# Mutating a minibinder against a Subdoligranulum restriction endonuclease

The target was a restriction endonuclease from Subdoligranulum sp. APC924/74, possibly a single domain of it.

Target sequence: MQNKLAAVDAMDGHEFEYFCAELLKENGFVNVEVTQASGDFGVDVLAEKDGVTYAVQCKCYSDKVGNHAVQEATSGAQYYHRMVAVVLTNSTFTPAAIETAQKTNVLLWDREKLKEMMA

Starting binder: DDDDDDDDDDILDRFKARIQQLQAELKKVREALENGEGDEDETAREVRRLATLLDHEYEQYRLFKRAKNQ

Co-folded model of the target and the binder:
């Protein structure tokens, strides 16, 4: 596990987006799609599971993920008409990001969730 | 030591409060669906959405506690 996480931590943003898309497929998500690199609405991957549609923003950072990523995920889910917005990261989230996500119902999938999905 | 414990307790309290909020909201929307209130398809979609959010919150609570014990 530690070697796999080190490889993930070394990825650039595009590599991480495609890694996350494949990881979702391995975890039972369907209709998984990497969005265009134009990046207008902060959503990197679209997916579906059990009739629930997801908009996923992927952040590969060495530092904690802040509130802006949560706000971008919210806007992206609205734009793509998705039921659930997600920020998925190899790192962790700031307290401000956590507070905002709770108020806006954004799912925060941090390093521990990533490890669970990679198992 | 004490500062670390206070931060973790705050995070755990936030998880518990969020779980309780989602449980109450889900119960309300399930009752609305059973009573035929509002649009059936939209209400059923909201039930699925809230159930998913609740399941995730339980999982994140479990993962947070597990990480702290390591």
């Amino acid at each position: 596990m530690q070697n796999k996480l080190a490889a993930v931590d070394a990825m650039d943003g595009h590599e991480f987006e495609y890694f996350c898309a494949e990881l979702l497929k391995e975890n039972g998500f369907v209709n998984v799609e990497v969005t265009q690199a134009s990046g207008d609405f902060g959503v990197d991957v679209l997916a579906e599971k059990d009739g629930v549609t997801y908009a996923v923003q992927c952040k590969c950072y060495s530092d904690k993920v802040g509130n802006h990523a949560v706000q971008e995920a919210t806007s992206g889910a609205q734009y793509y008409h998705r039921m659930v917005a997600v920020v998925l990261t190899n790192s962790t989230f700031t307290p401000a990001a956590i507070e905002t996500a709770q108020k806006t119902n954004v799912l925060l999938w941090d390093r521990e969730k990533l490890k669970e999905m990679m198992a | 030591d004490d500062d670390d414990d206070d931060d973790d307790d705050d995070i755990l309290d936030r998880f518990k409060a969020r779980i309780q909020q989602l449980q109450a909201e889900l119960k309300k929307v399930r009752e609305a669906l059973e009573n035929g209130e509002g649009d059936e398809d939209e209400t059923a979609r909201e039930v699925r959405r809230l159930a998913t959010l609740l399941d995730h919150e339980y999982e994140q609570y479990r993962l947070f506690k597990r990480a702290k014990n390591q």

All structures and outcomes here were computed rather than measured, with each effect judged by comparing predicted interfaces.

## Step 1: R to I at position 14, R to F at position 62

This pair of mutations ranked worse than the starting design, which remained the incumbent. The binder's R14, on helix 1, had only grazed target Q102, while R62, on helix 2, had formed a salt bridge with target E116. Phenylalanine cannot replace that charge pairing, but the variant could not be placed reliably on the target, so the cause stayed open.

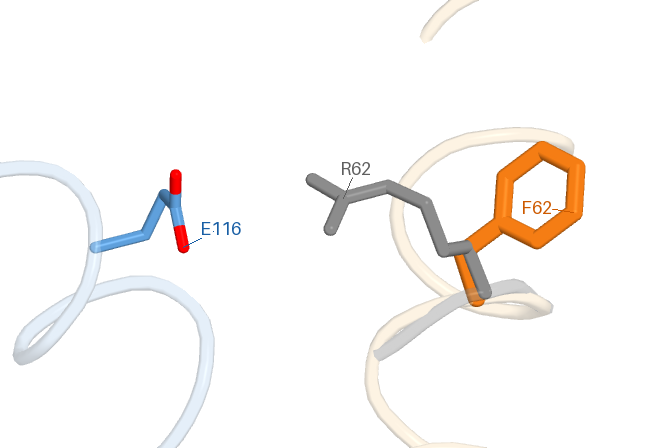
R to F at position 62 near target E116, with the variant laid onto the earlier pose; the old side chain is gray, the new one orange and target residues blue. Only one of the repeated predictions is pictured each time, with dashes for its possible hydrogen bonds; the text counts only contacts that most of the models share.

## Step 2: L to F at position 53, H to K at 56, Q to E at 60

The variant scored below the incumbent and was dropped. Binder L53 had rested on target N105 and L107, H56 had lain against L107 and W109, and Q60 had hydrogen-bonded to the L108 backbone. Bringing charges up to this largely hydrophobic strand may have been costly, although no trustworthy pose emerged to show it.

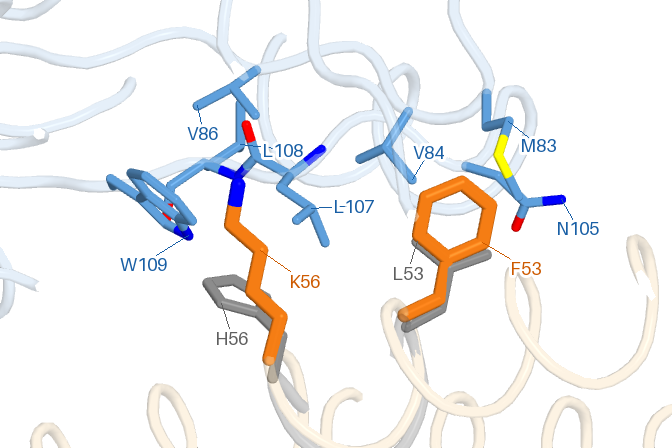
H to K at position 56 and L to F at 53, laid onto the earlier pose near target N105, L107 and W109.

## Step 3: L to I at position 63

The ranking hardly moved, and leucine stayed. Binder L63 had touched target K113, whereas isoleucine, in a shifted pose, met L108 and D110. The binder's R14 and F15 settled against target Q102, but R14 also approached the like-charged K103, and R45 and L53 lost packing. Gains and losses apparently cancelled.

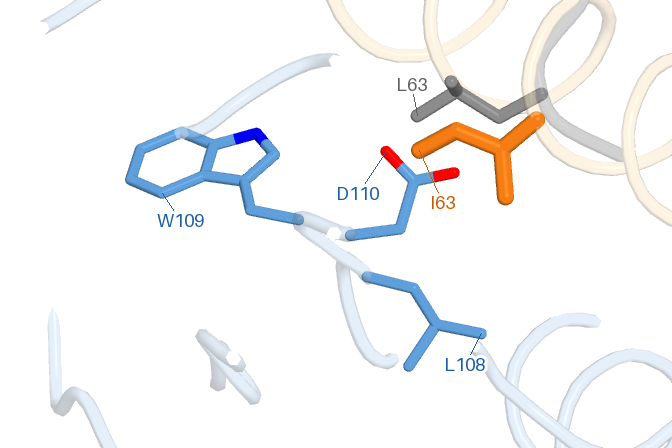
L to I at position 63 beside target L108, W109 and D110, with the old binder laid onto the new pose.

## Step 4: R to G at position 14, R to K at 45, L to F at 53

Together these were expected to reduce affinity, and none was kept. Binder position 14 remained marginal at target Q102. The larger F53 added target V84 to its contacts with N105 and L107, and binder I11 reached target P95 and I98. K45, however, gave up arginine's packing on target M83. That loss may have contributed, but extra hydrophobic contact evidently did not guarantee a better design.

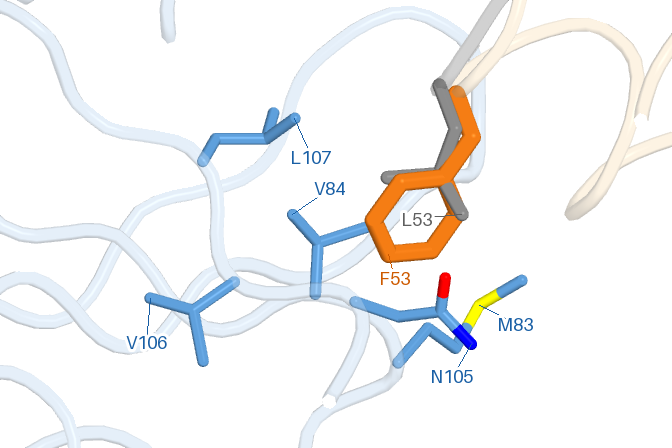
L to F at position 53 among target M83, V84, N105 and L107.

## Step 5: E to A at position 59

Alanine ranked level with the incumbent and was not adopted. Binder E59 had packed against target K113 and formed a salt bridge with it, while A59 made no lasting contact. The bridge therefore looked dispensable, although the binder also took a different pose, which could have masked a cost.

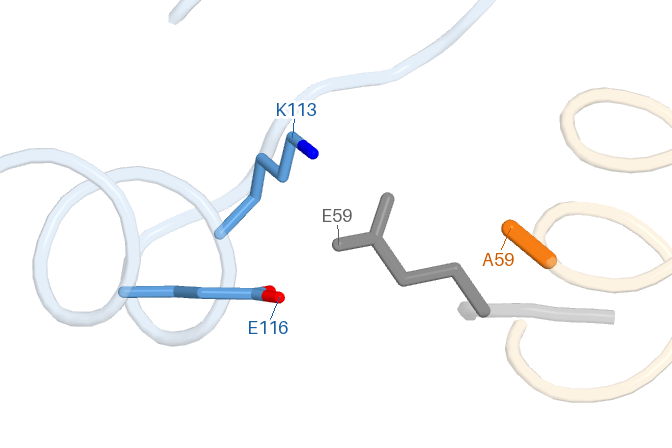
E to A at position 59 near target K113 and E116.

## Step 6: R to E at position 18, H to F at 56

This combination ranked far worse and was discarded. Binder R18 had lain along target Q102 and hydrogen-bonded to N105, and H56 had contacted L107 and W109. Glutamate reversed the charge and removed the side-chain donors at 18, while phenylalanine put a larger, nonpolar ring at 56. Either could have hurt, and the predicted placement was too uncertain to tell.

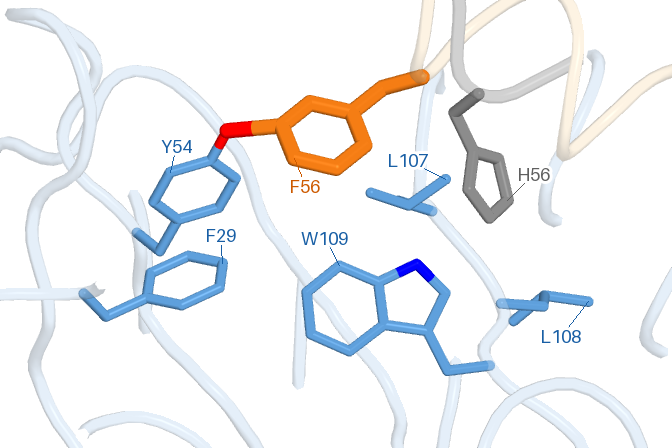
H to F at position 56 near target Y54, L107 and W109.

## Step 7: D to R at position 7, R to K at 18, L to M at 63

The three mutations ranked better and were carried forward as the new incumbent. Binder K18 kept the hydrogen bond to target N105 and bonded to the Q102 backbone, where an exposed carbonyl would suit an amino group. M63 moved from target K113 to E112, and position 7 had no stable partner before or after.

Elsewhere, binder F15 gained packing on target Q102 and H56 bonded to the L108 backbone. Binder L53, H56 and R66 lost contacts with target L107, W109 and E116, respectively. The new backbone bonds may have outweighed these losses, but no mutation could be credited alone.

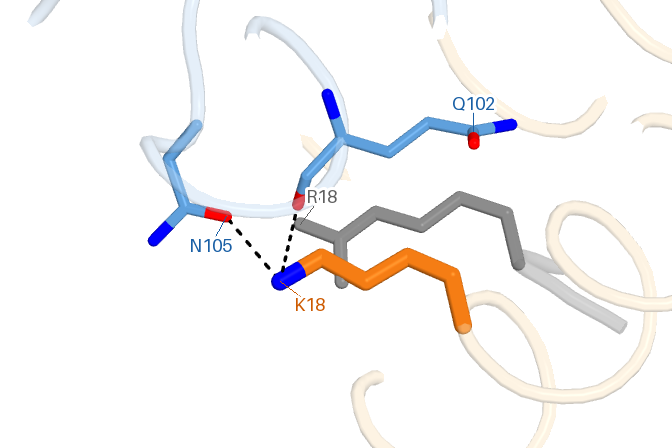
R to K at position 18 beside target Q102 and N105.

## Step 8: R to K at position 14, E to Q at 57, Q to N at 60

This set was predicted to enhance affinity and became the incumbent. All three binder positions had been only in glancing contact. In a shifted pose, K14 formed a salt bridge with target E99 and packed on Q102, while Q57 lay against N105 and hydrogen-bonded to it. N60 bonded to the backbone of target V106 and L108 and packed on L107 and L108.

Amides can both donate and accept hydrogen bonds, which suits the exposed edge of a strand. N60 seemed to take over from binder H56, whose bond to the L108 backbone disappeared, though the gain belonged to the set as a whole.

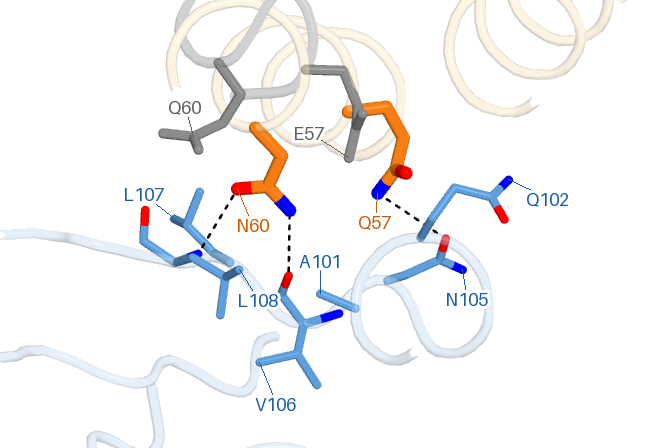
Q to N at position 60 and E to Q at 57, facing target Q102, N105, V106 and L108.

## Step 9: L to S at position 53, Q to L at 57, E to W at 59

The result scored far below the incumbent and was set aside. Binder L53 and Q57 had both touched target N105, and neither S53 nor L57 held any contact. W59 exchanged glutamate's salt bridge with target K113 for packing on W109, K113 and E116 and a bond to the L108 backbone. The tryptophan's broad contact apparently could not make up for releasing N105.

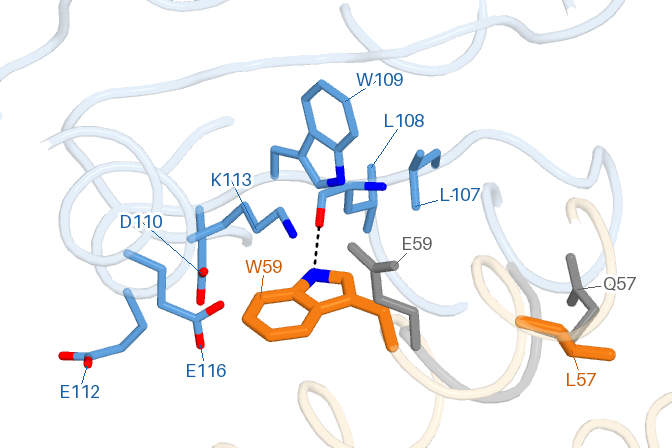
E to W at position 59 and Q to L at 57, with target L108, W109, K113 and E116.

## Step 10: R to Y at position 49, H to G at 56

The pair ranked better, and both mutations were retained. Binder R49 had no consistent partner in the incumbent, whereas tyrosine covered target M83 and V84, a natural surface for an aromatic ring. H56 had packed on target V84 and L107, but glycine only brushed L107.

The pose shifted, letting binder R45 pack on target G51 and M83 and bond to the G51 backbone, while K14, Q57 and E59 lost some packing. Removing the histidine may have allowed helix 2 to reseat.

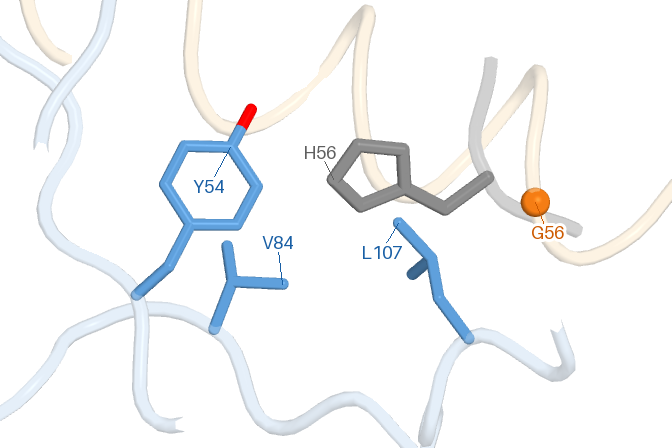
H to G at position 56 near target Y54, V84 and L107.

## Step 11: R to Q at position 45, Y to R at 49

No appreciable change in rank followed, so the incumbent stood. Binder Q45 preserved the bond to the target's G51 backbone and the packing on M83, suggesting that a long polar side chain could serve without a charge. R49 reached target M83 but not V84, and binder L53 left target N105. Tyrosine thus seemed unlikely to explain the previous gain by itself.

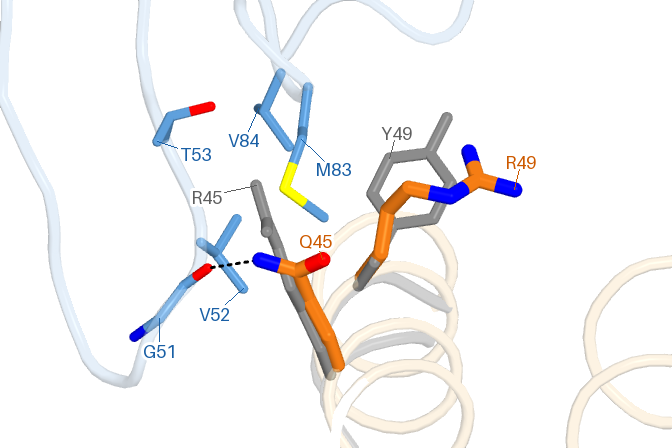
R to Q at position 45 and Y to R at 49, near target G51, M83 and V84.

## Step 12: D to E at position 13

The variant scored about the same and was not taken up. Neither acid at this helix 1 position engaged the target, so a slightly longer side chain with the same charge had little to alter.

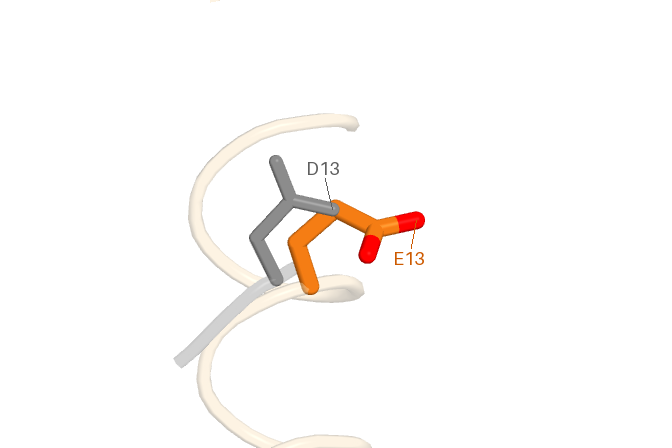
D to E at position 13, with no target residue close enough to draw.

## Step 13: K to T at position 68

Threonine ranked better and joined the incumbent. Both side chains, near the end of the binder's helix 2, packed on target P95. A compact, uncharged residue might sit more comfortably against a proline ring than a flexible lysine, but the contacts themselves did not explain the gain.

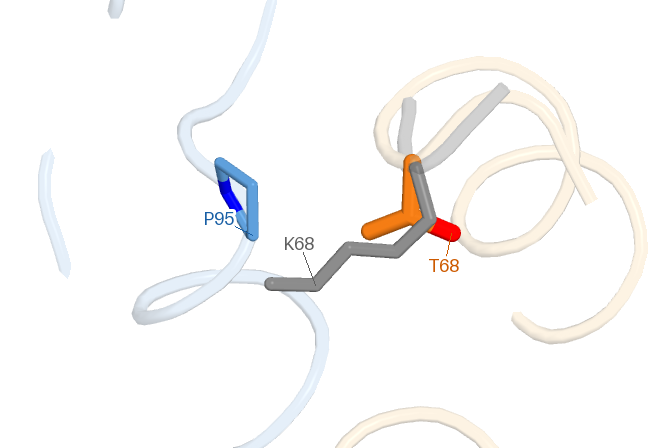
K to T at position 68 beside target P95.

## Step 14: Y to R at position 49, M to L at 63

These mutations left the ranking essentially unchanged and were not kept. Binder R49 again held target M83 without V84. By now M63 lay among target F93, I98, L108 and D110, and the shorter leucine retained I98 and L108, perhaps the essential part of that hydrophobic patch. New contacts, including binder T52 on target V84 and a salt bridge from binder R62 to target E112, may have offset the losses.

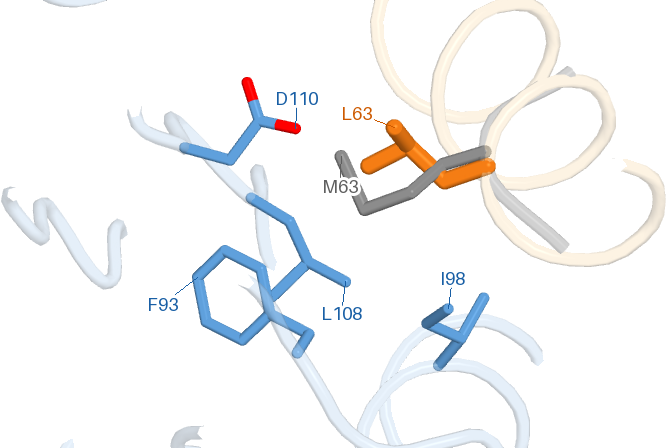
M to L at position 63 among target F93, I98, L108 and D110.

## Step 15: K to R at position 14, K to Q at 18, F to M at 64

The trio was expected to reduce affinity, and the incumbent remained. Binder position 14 had bonded through its backbone to target Q102; as arginine it paired with E99 but came near the positive K103. Q18 kept lysine's bonds to target Q102 and N105 and engaged Q102 further. M64 added target E99 to phenylalanine's contacts with P95 and I98.

Meanwhile, binder Q57 lost its bonds to target Q102 and N105, and L53 came off N105. Better local contacts may have come at these neighbors' expense.

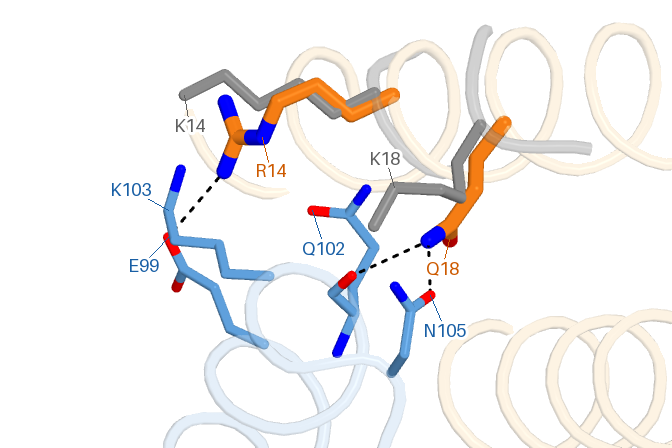
K to Q at position 18 and K to R at 14, with target E99, Q102, K103 and N105.

## Step 16: T to F at position 52, L to Q at 53, M to H at 63

This design ranked far worse and was abandoned. Binder position 52 moved from target Y54 to V52, and Q53 only skimmed N105, where leucine had packed. H63 bonded to the target's L108 backbone but lost F93, placing a polar ring in a hydrophobic patch. Binder Q57 also lost its bonds to target A101, Q102 and N105. As in steps 9 and 15, a poorer outcome accompanied the loss of Q57's hydrogen bonding.

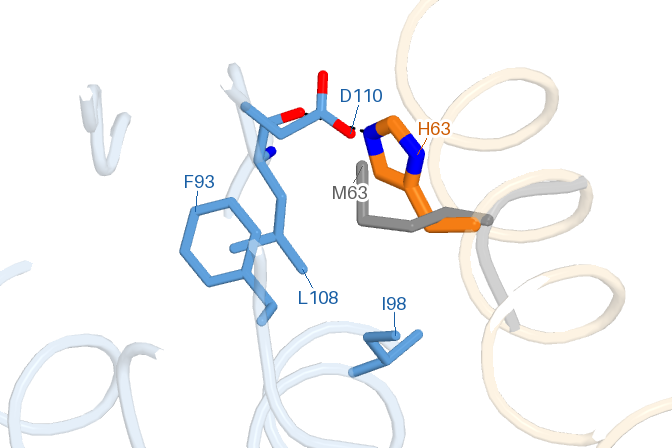
M to H at position 63 among target F93, I98, L108 and D110.

## Step 17: R to A at position 45, F to M at 64

The pair scored below the incumbent and was not carried forward. Alanine could not reach target G51 and M83, which binder R45 had covered. M64 again touched target P95, I98 and E99, but binder T68 left P95 and R7 lost a salt bridge it had by then formed with E99. Either the truncation or the loss of the aromatic ring could have been responsible.

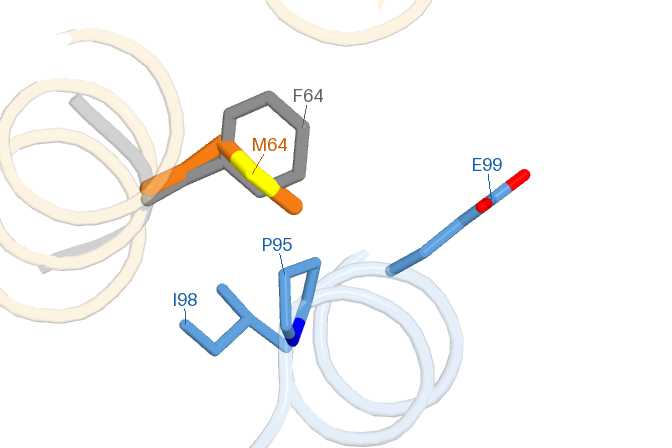
F to M at position 64 beside target P95, I98 and E99.

## What this target wants from a binder

The best design was the one from step 13, combining the mutations of steps 7, 8, 10 and 13. It ranked far better than the start and had a confidently predicted interface.

Final binder: DDDDDDRDDDILDKFKAKIQQLQAELKKVREALENGEGDEDETAREVRYLATLLDGQYENYRMFKRATNQ

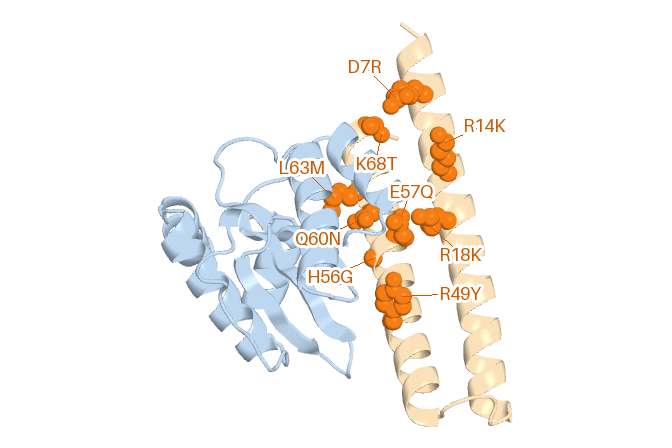
The final complex, with the target pale blue, the binder pale orange and side chains that differ from the start as orange spheres.

At the center, the predictions favored amides: binder Q57 bonding to target N105 and the A101 and Q102 backbone, and N60 bonding to the V106 backbone. Leucine at 53 and glycine at 56 accompanied them. On helix 1, the favored arrangement put K18 at target Q102 and N105, K14 at Q102, R7 and I11 at E99, and F15 on I98 and Q102.

Toward the end of helix 2, the predictions favored methionine or leucine at 63 against target I98 and L108, phenylalanine at 64 on P95 and I98, and threonine over lysine at 68. Earlier in that helix, arginine or glutamine at 45 and tyrosine or arginine at 49 covered target M83, with binder R48 at target D50 and T52 on Y54.

The predictions argued against losing the hydrogen bonds of Q57 or the reach of position 45. Polar or aromatic residues at 53, an acid at 18, lysine or phenylalanine at 56, histidine at 63 and methionine at 64 appeared only in poorer designs. Each came with other mutations, so these are cautions rather than isolated effects.